# A nanobody against a HEAT repeat protein

A phenylalanine projects from a helix of the target, a HEAT repeat protein from Methanoregulaceae, and meets the CDR1 and CDR3 loops of the starting nanobody.

Target sequence: MTGREDERDIVCGLERAITGNDRVSRRRLLDRLVVLLFTTDTAAPALVSHGGIRVLLTAAKDRDEKIRLHAVHALSRLADSGFSQDLKSSGARDAIAPLREDPYLPVRTMAGKFLDKLDCS

Starting nanobody: EVQLVESGGGLVQPGGSLTLSCAASGFTISFEVMAWYRQAPGKKRELVAGISLFGYAVYMDSVKGRFTISRDNAKNSVYLQMNSLRAEDTAVYYCATPIDVLDPETGRYRAYRLWGQGTLVTVSS

Numbering is sequential along each chain, with no antibody scheme. Each trial alters the best nanobody so far, called the template. All structures and effects come from comparing computed models of the interface, and none is measured.

## CDR2 beside the target's His70

Binder Phe54 rests against the target's Lys66 and His70. What does p.Phe54His do?

Predicted binding is essentially unchanged, and the template stays. His54 leaves Lys66 but keeps touching His70 and hydrogen bonds to it, perhaps an even trade.

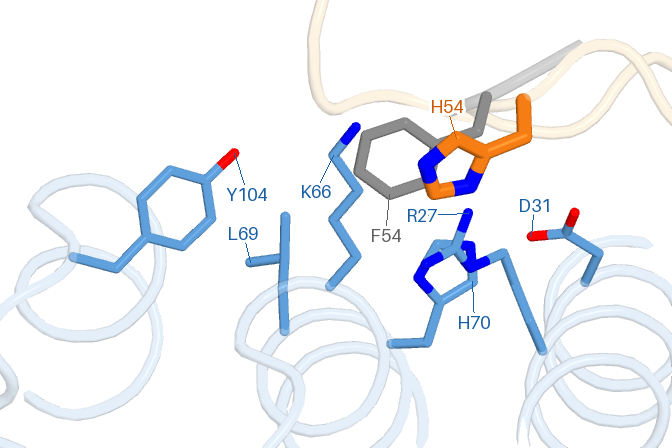
The substitution p.Phe54His, with the old side chain gray, the new one orange, and target residues including Lys66 and His70 blue. These views use one predicted model apiece and draw its polar contacts as dashes; a bond that most other predictions lack is treated as absent in the text.

## CDR1 and CDR3 around the target's Phe38

Binder Thr97 only grazes target Phe38. How does p.Thr97Leu fare?

The modelled interaction gets weaker, so threonine stays. Leu97 finds no steady partner, and binder Ala35 and Arg113 lose their packing against Phe38. The larger side chain may displace its neighbours.

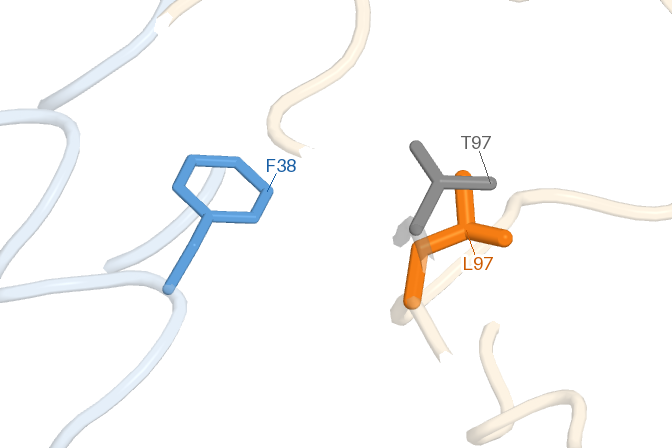
The site of p.Thr97Leu, with target Phe38.

Binder Glu32 brushes target His73, and Ala96 brushes target Phe38. What follows from p.Glu32Arg with p.Ala96Leu?

Predicted binding is about the same, and neither is kept. Arg32 has no stable contact, while Leu96 settles against Phe38 and binder Tyr56 reaches target Val35. The contacts do not explain why this extra packing brings no gain.

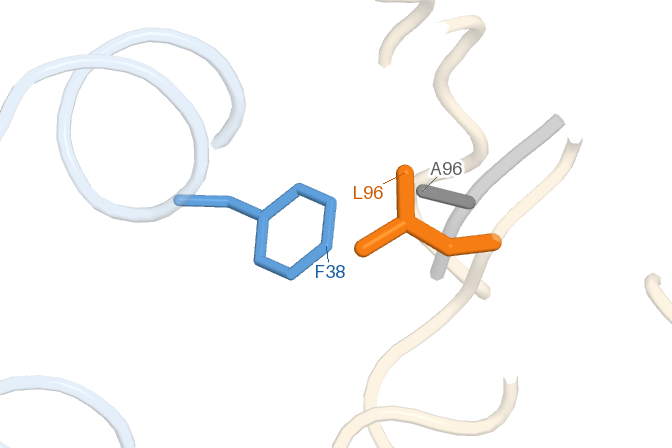
The site of p.Ala96Leu, with target Phe38.

Binder Phe31 lies against the target's Leu69 and Pro106, with a backbone hydrogen bond to His73. Binder Val33 meets the target's Val34, Val35 and Phe38. What about p.Phe31Thr with p.Val33Leu?

Predicted binding is greatly reduced, and both are dropped. Thr31 only skims His73 and Pro106, and Leu33 loses Val35. Poorer hydrophobic packing is the likely cause, though neither substitution is isolated.

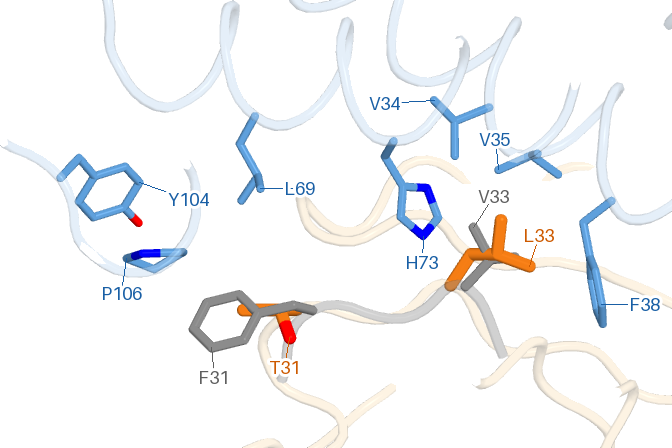
The substitutions p.Phe31Thr and p.Val33Leu among target Val34, Val35, Phe38, Leu69, His73 and Pro106.

## Along the helix bearing the target's Asp31

Binder Ser52 touches and hydrogen bonds to target Asp31, while Arg108 touches target Cys120. What happens with p.Ser52His and p.Arg108Tyr?

The pair is computed to be strongly unfavorable and is discarded. The nanobody can no longer be placed reliably, so no new contacts can be read. Histidine may crowd the helix, but the tyrosine could also contribute.

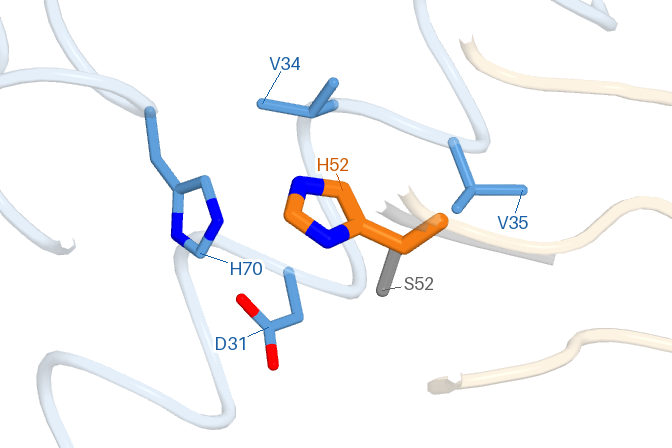
A view of p.Ser52His with target Asp31, Val34, Val35 and His70.

Binder Phe54 still lies against target Lys66 and His70, and Pro98 against target Phe38. What comes of p.Phe54Ser with p.Pro98Leu?

Predicted binding is improved, and both enter the template. Ser54 hydrogen bonds to target Asp31, Leu98 spans target Phe38 and Arg77, and the binder's framework Tyr37 joins the packing around Phe38. The polar bond, fuller cover of the ring, or both may account for the gain.

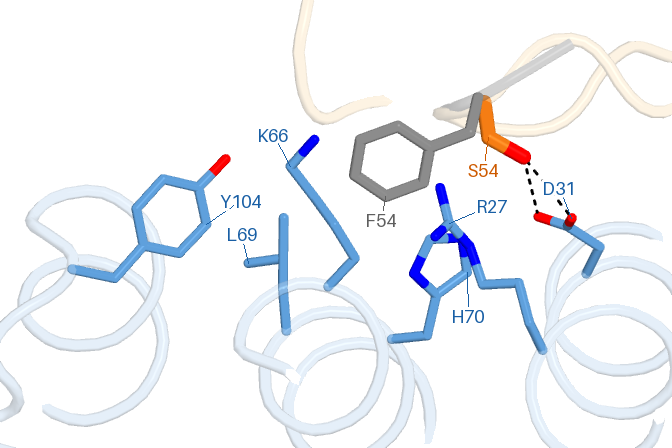
A view of p.Phe54Ser with target Asp31, Lys66 and His70.

Binder Glu32 now forms a salt bridge with target Arg77, and Tyr56 leans on target Asp31 and Arg32. How do p.Glu32Thr and p.Tyr56Trp compare?

The modelled interaction weakens, and the template stands. Trp56 keeps the same partners, but Thr32 merely grazes target His73, and binder Tyr37 leaves target Phe38. The lost salt bridge is a plausible cause, though it is not tested alone.

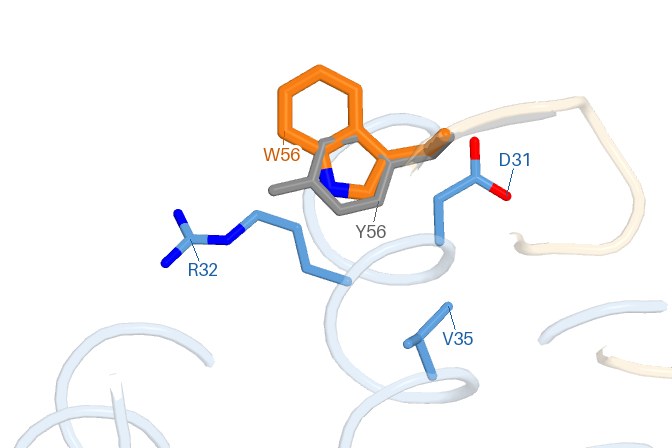
The substitution p.Tyr56Trp beside target Asp31, Arg32 and Val35.

Binder Ser52 still hydrogen bonds to target Asp31. What if p.Ser52Ala removes its hydroxyl?

Predicted binding is reduced, so serine stays. Ala52 touches Asp31 without the bond, and binder Tyr37 again loses target Phe38. A methyl group probably takes up room beside the carboxylate while offering it no polar partner.

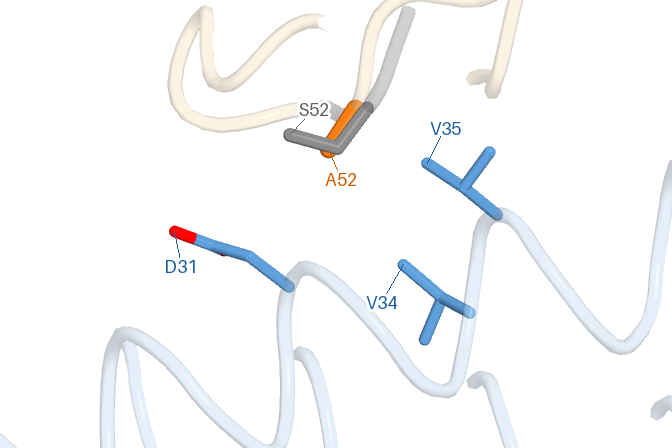
The substitution p.Ser52Ala beside target Asp31, Val34 and Val35.

Binder Val33 sits among target Val34, Val35 and Phe38, and Ser54 bonds to target Asp31. What do p.Val33Tyr and p.Ser54Met bring?

The modelled interaction gets much weaker, and neither is retained. Tyr33 trades Val34 for target Thr39, and binder Tyr37 loses Phe38. Met54 touches target Asp31, Lys66 and His70 but lacks the hydrogen bond. Both larger residues tried at 33 lose a valine contact, suggesting a tight space, although each comes with another substitution.

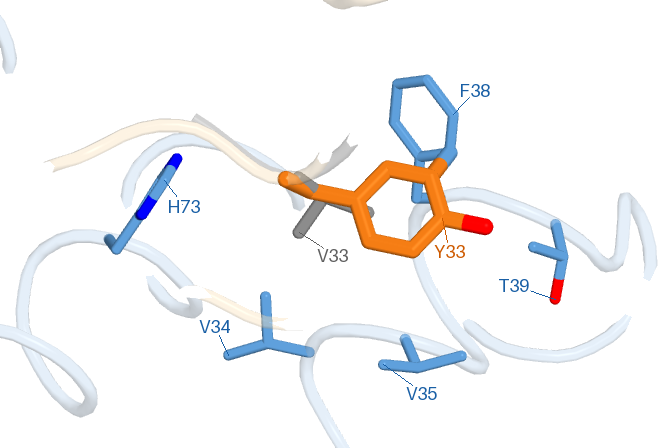
The site of p.Val33Tyr, with target Val34, Val35, Phe38 and Thr39.

What if p.Ser52Gly removes the whole side chain that touches and bonds to target Asp31?

The substitution is computed to be favorable and joins the template. Gly52 hardly touches the target, but binder Leu53 and Ser54 gain backbone hydrogen bonds to Asp31. Ser54 now packs there and gives up its earlier side-chain bond, while binder Arg113 loses its bond to the backbone of target Phe38. Glycine probably lets the loop settle around the carboxylate, compensating for the missing hydroxyl as alanine cannot.

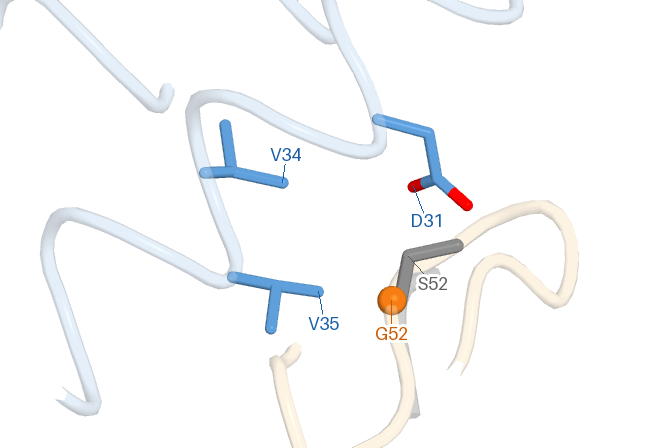
The site of p.Ser52Gly, with target Asp31, Val34 and Val35.

## The CDR2 turn and the CDR3 tip

Binder Leu53 touches target Leu69, His70 and His73. Binder Tyr109 touches target Lys113 and Asp116, with a backbone bond to the latter. How do p.Leu53Met and p.Tyr109Trp fare?

Predicted binding hardly moves, and both are set aside. Met53 keeps the backbone bond to target Asp31 and swaps Leu69 for target Val34. Trp109 keeps the packing but loses its bond, while binder Glu32 gains one to His73. These shifts may cancel.

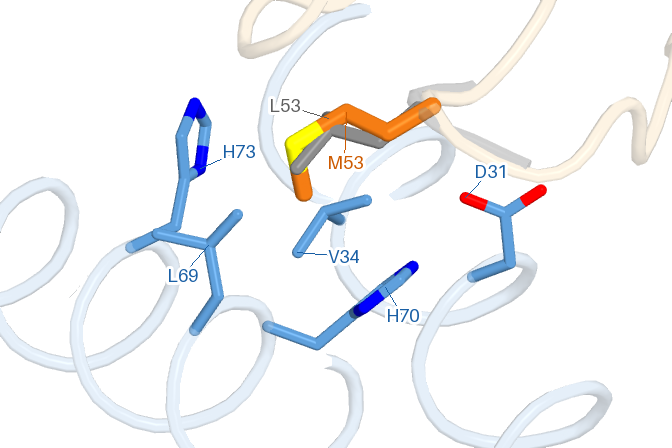
A view of p.Leu53Met with target Val34, Leu69, His70 and His73.

The backbone of binder Gly55 bonds to target Asp31. What does adding a side chain through p.Gly55His do?

It is computed to be neutral, and glycine remains. His55 makes the same bond, which presumably depends little on the side chain.

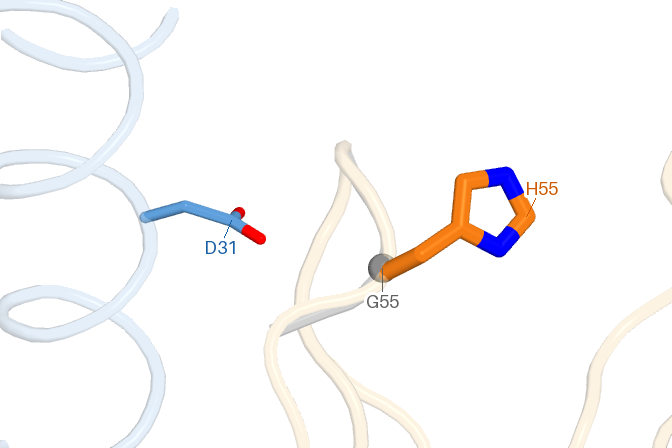
A view of p.Gly55His with target Asp31.

Binder Arg108 rests on target Asp116 and Cys120. What is the effect of p.Arg108His?

The modelled interaction is about as strong, so arginine stays. His108 keeps both contacts and hydrogen bonds to Asp116, possibly offsetting the loss of positive charge near that acid.

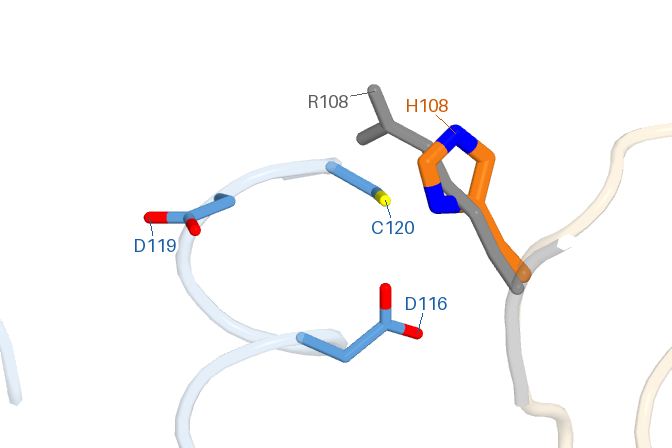
The substitution p.Arg108His beside target Asp116, Asp119 and Cys120.

Binder Tyr109 lies along target Lys113 and Asp116. What does p.Tyr109Trp do alone?

Predicted binding is effectively unchanged, as is the template. Trp109 preserves the packing and, this time, the backbone bond to Asp116. The larger ring seems to find nothing more to grip.

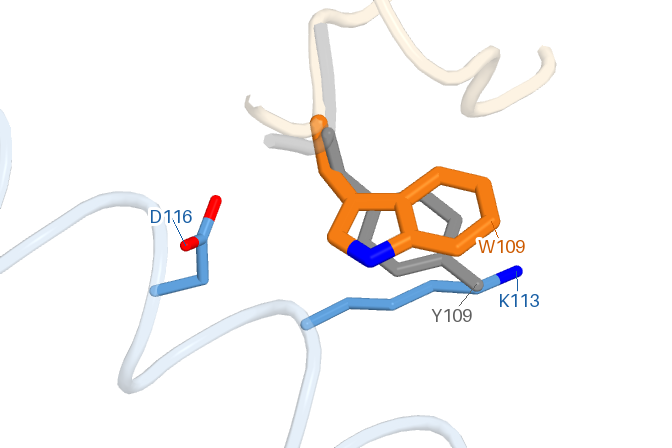
The substitution p.Tyr109Trp beside target Lys113 and Asp116.

## CDR2 from the target's Arg27 to Val35

Binder Tyr56 covers target Asp31, Arg32 and Val35, while Tyr109 meets target Lys113 and Asp116. What results from p.Tyr56His with p.Tyr109Phe?

The pair is computed to make little difference and is not adopted. His56 retains the packing and a backbone bond to Asp31. Phe109 packs as before but loses its backbone bond to Asp116. Both positions appear to accept different rings.

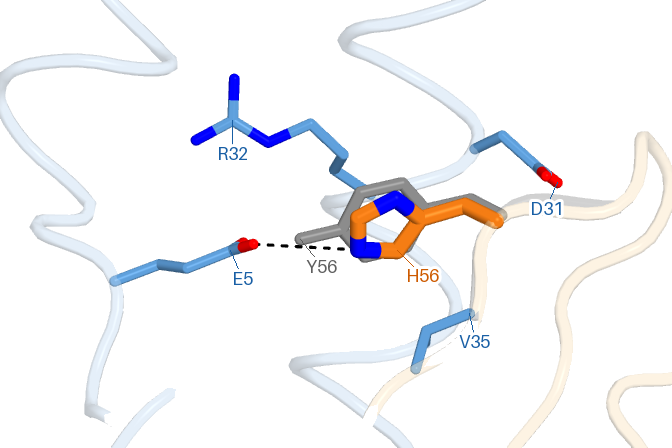
The site of p.Tyr56His, with target Asp31, Arg32 and Val35.

Binder Val58 touches target Val35. What does lengthening it with p.Val58Leu do?

Predicted binding holds level, and valine stays. Leu58 also touches Val35, and binder Arg113 regains its bond to the backbone of target Phe38. Either aliphatic side chain seems sufficient.

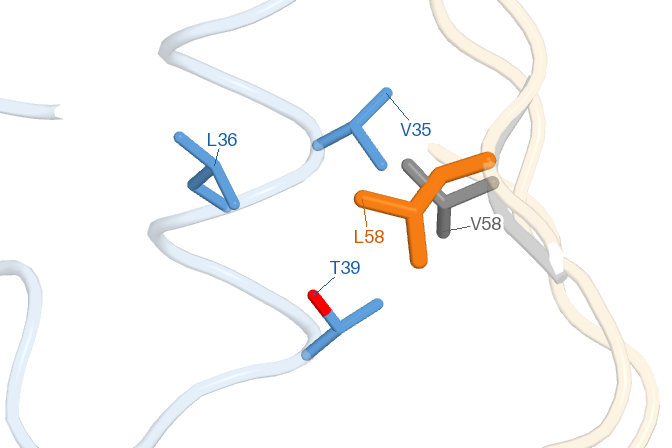
The site of p.Val58Leu, with target Val35, Leu36 and Thr39.

Binder Ser54 now hydrogen bonds to target His70 and, through its backbone, to target Asp31. How does p.Ser54Glu fare?

The modelled interaction is much the same, so serine remains. Glu54 forms a salt bridge with target Arg27 and keeps the backbone bond, but touches His70 without bonding. That loss, or repulsion from Asp31, may offset the bridge.

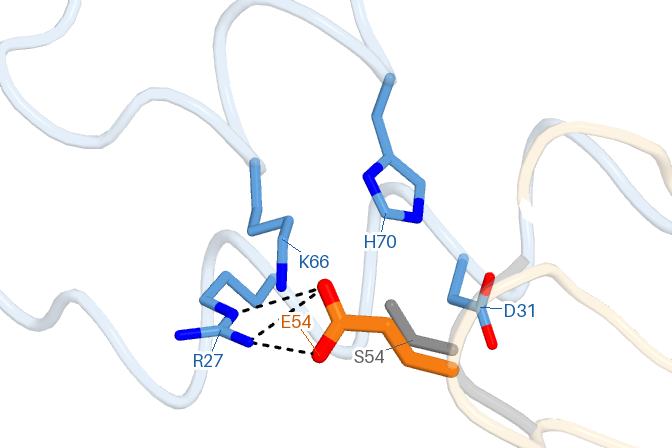
A view of p.Ser54Glu with target Arg27, Asp31, Lys66 and His70.

## The whole interface

The best design carries p.Ser52Gly, p.Phe54Ser and p.Pro98Leu. Its interface is modelled with confidence, and its predicted binding is greatly improved over the start.

Final nanobody: EVQLVESGGGLVQPGGSLTLSCAASGFTISFEVMAWYRQAPGKKRELVAGIGLSGYAVYMDSVKGRFTISRDNAKNSVYLQMNSLRAEDTAVYYCATLIDVLDPETGRYRAYRLWGQGTLVTVSS

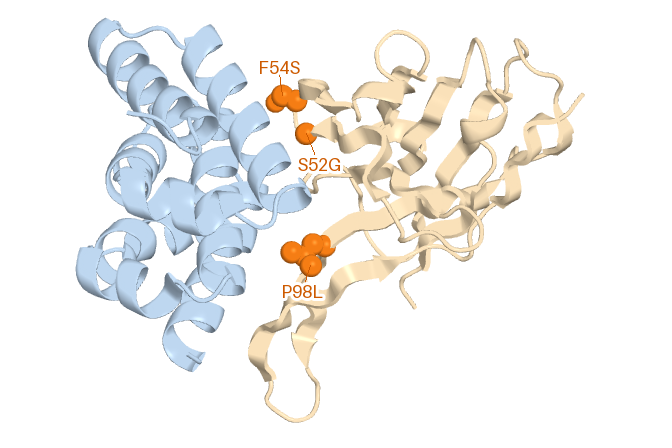
The final complex, with the target pale blue, the binder pale orange and the side chains that differ from the start as orange spheres.

The predictions favor a CDR2 turn whose backbone, from binder positions 53 to 56, hydrogen bonds to target Asp31. Glycine at 52 suits this arrangement best among the residues tried, while the turn itself tolerates several side chains.

They also favor hydrophobic cover for target Phe38, supplied by binder Val33, Ala35, Tyr37 and Leu98. Binder Phe31 lies against target Leu69 and Pro106, and any of the tested aromatic rings serves at 109. Binder Asp100 pairs with target Arg77 and Lys117, though no trial tests its importance.

The models argue against alanine at binder position 52 and leucine at 97. Less certainly, because the evidence comes from paired substitutions, they argue against bulk at 33 or 52 and against losing the ring at 31 or the salt bridge made by Glu32.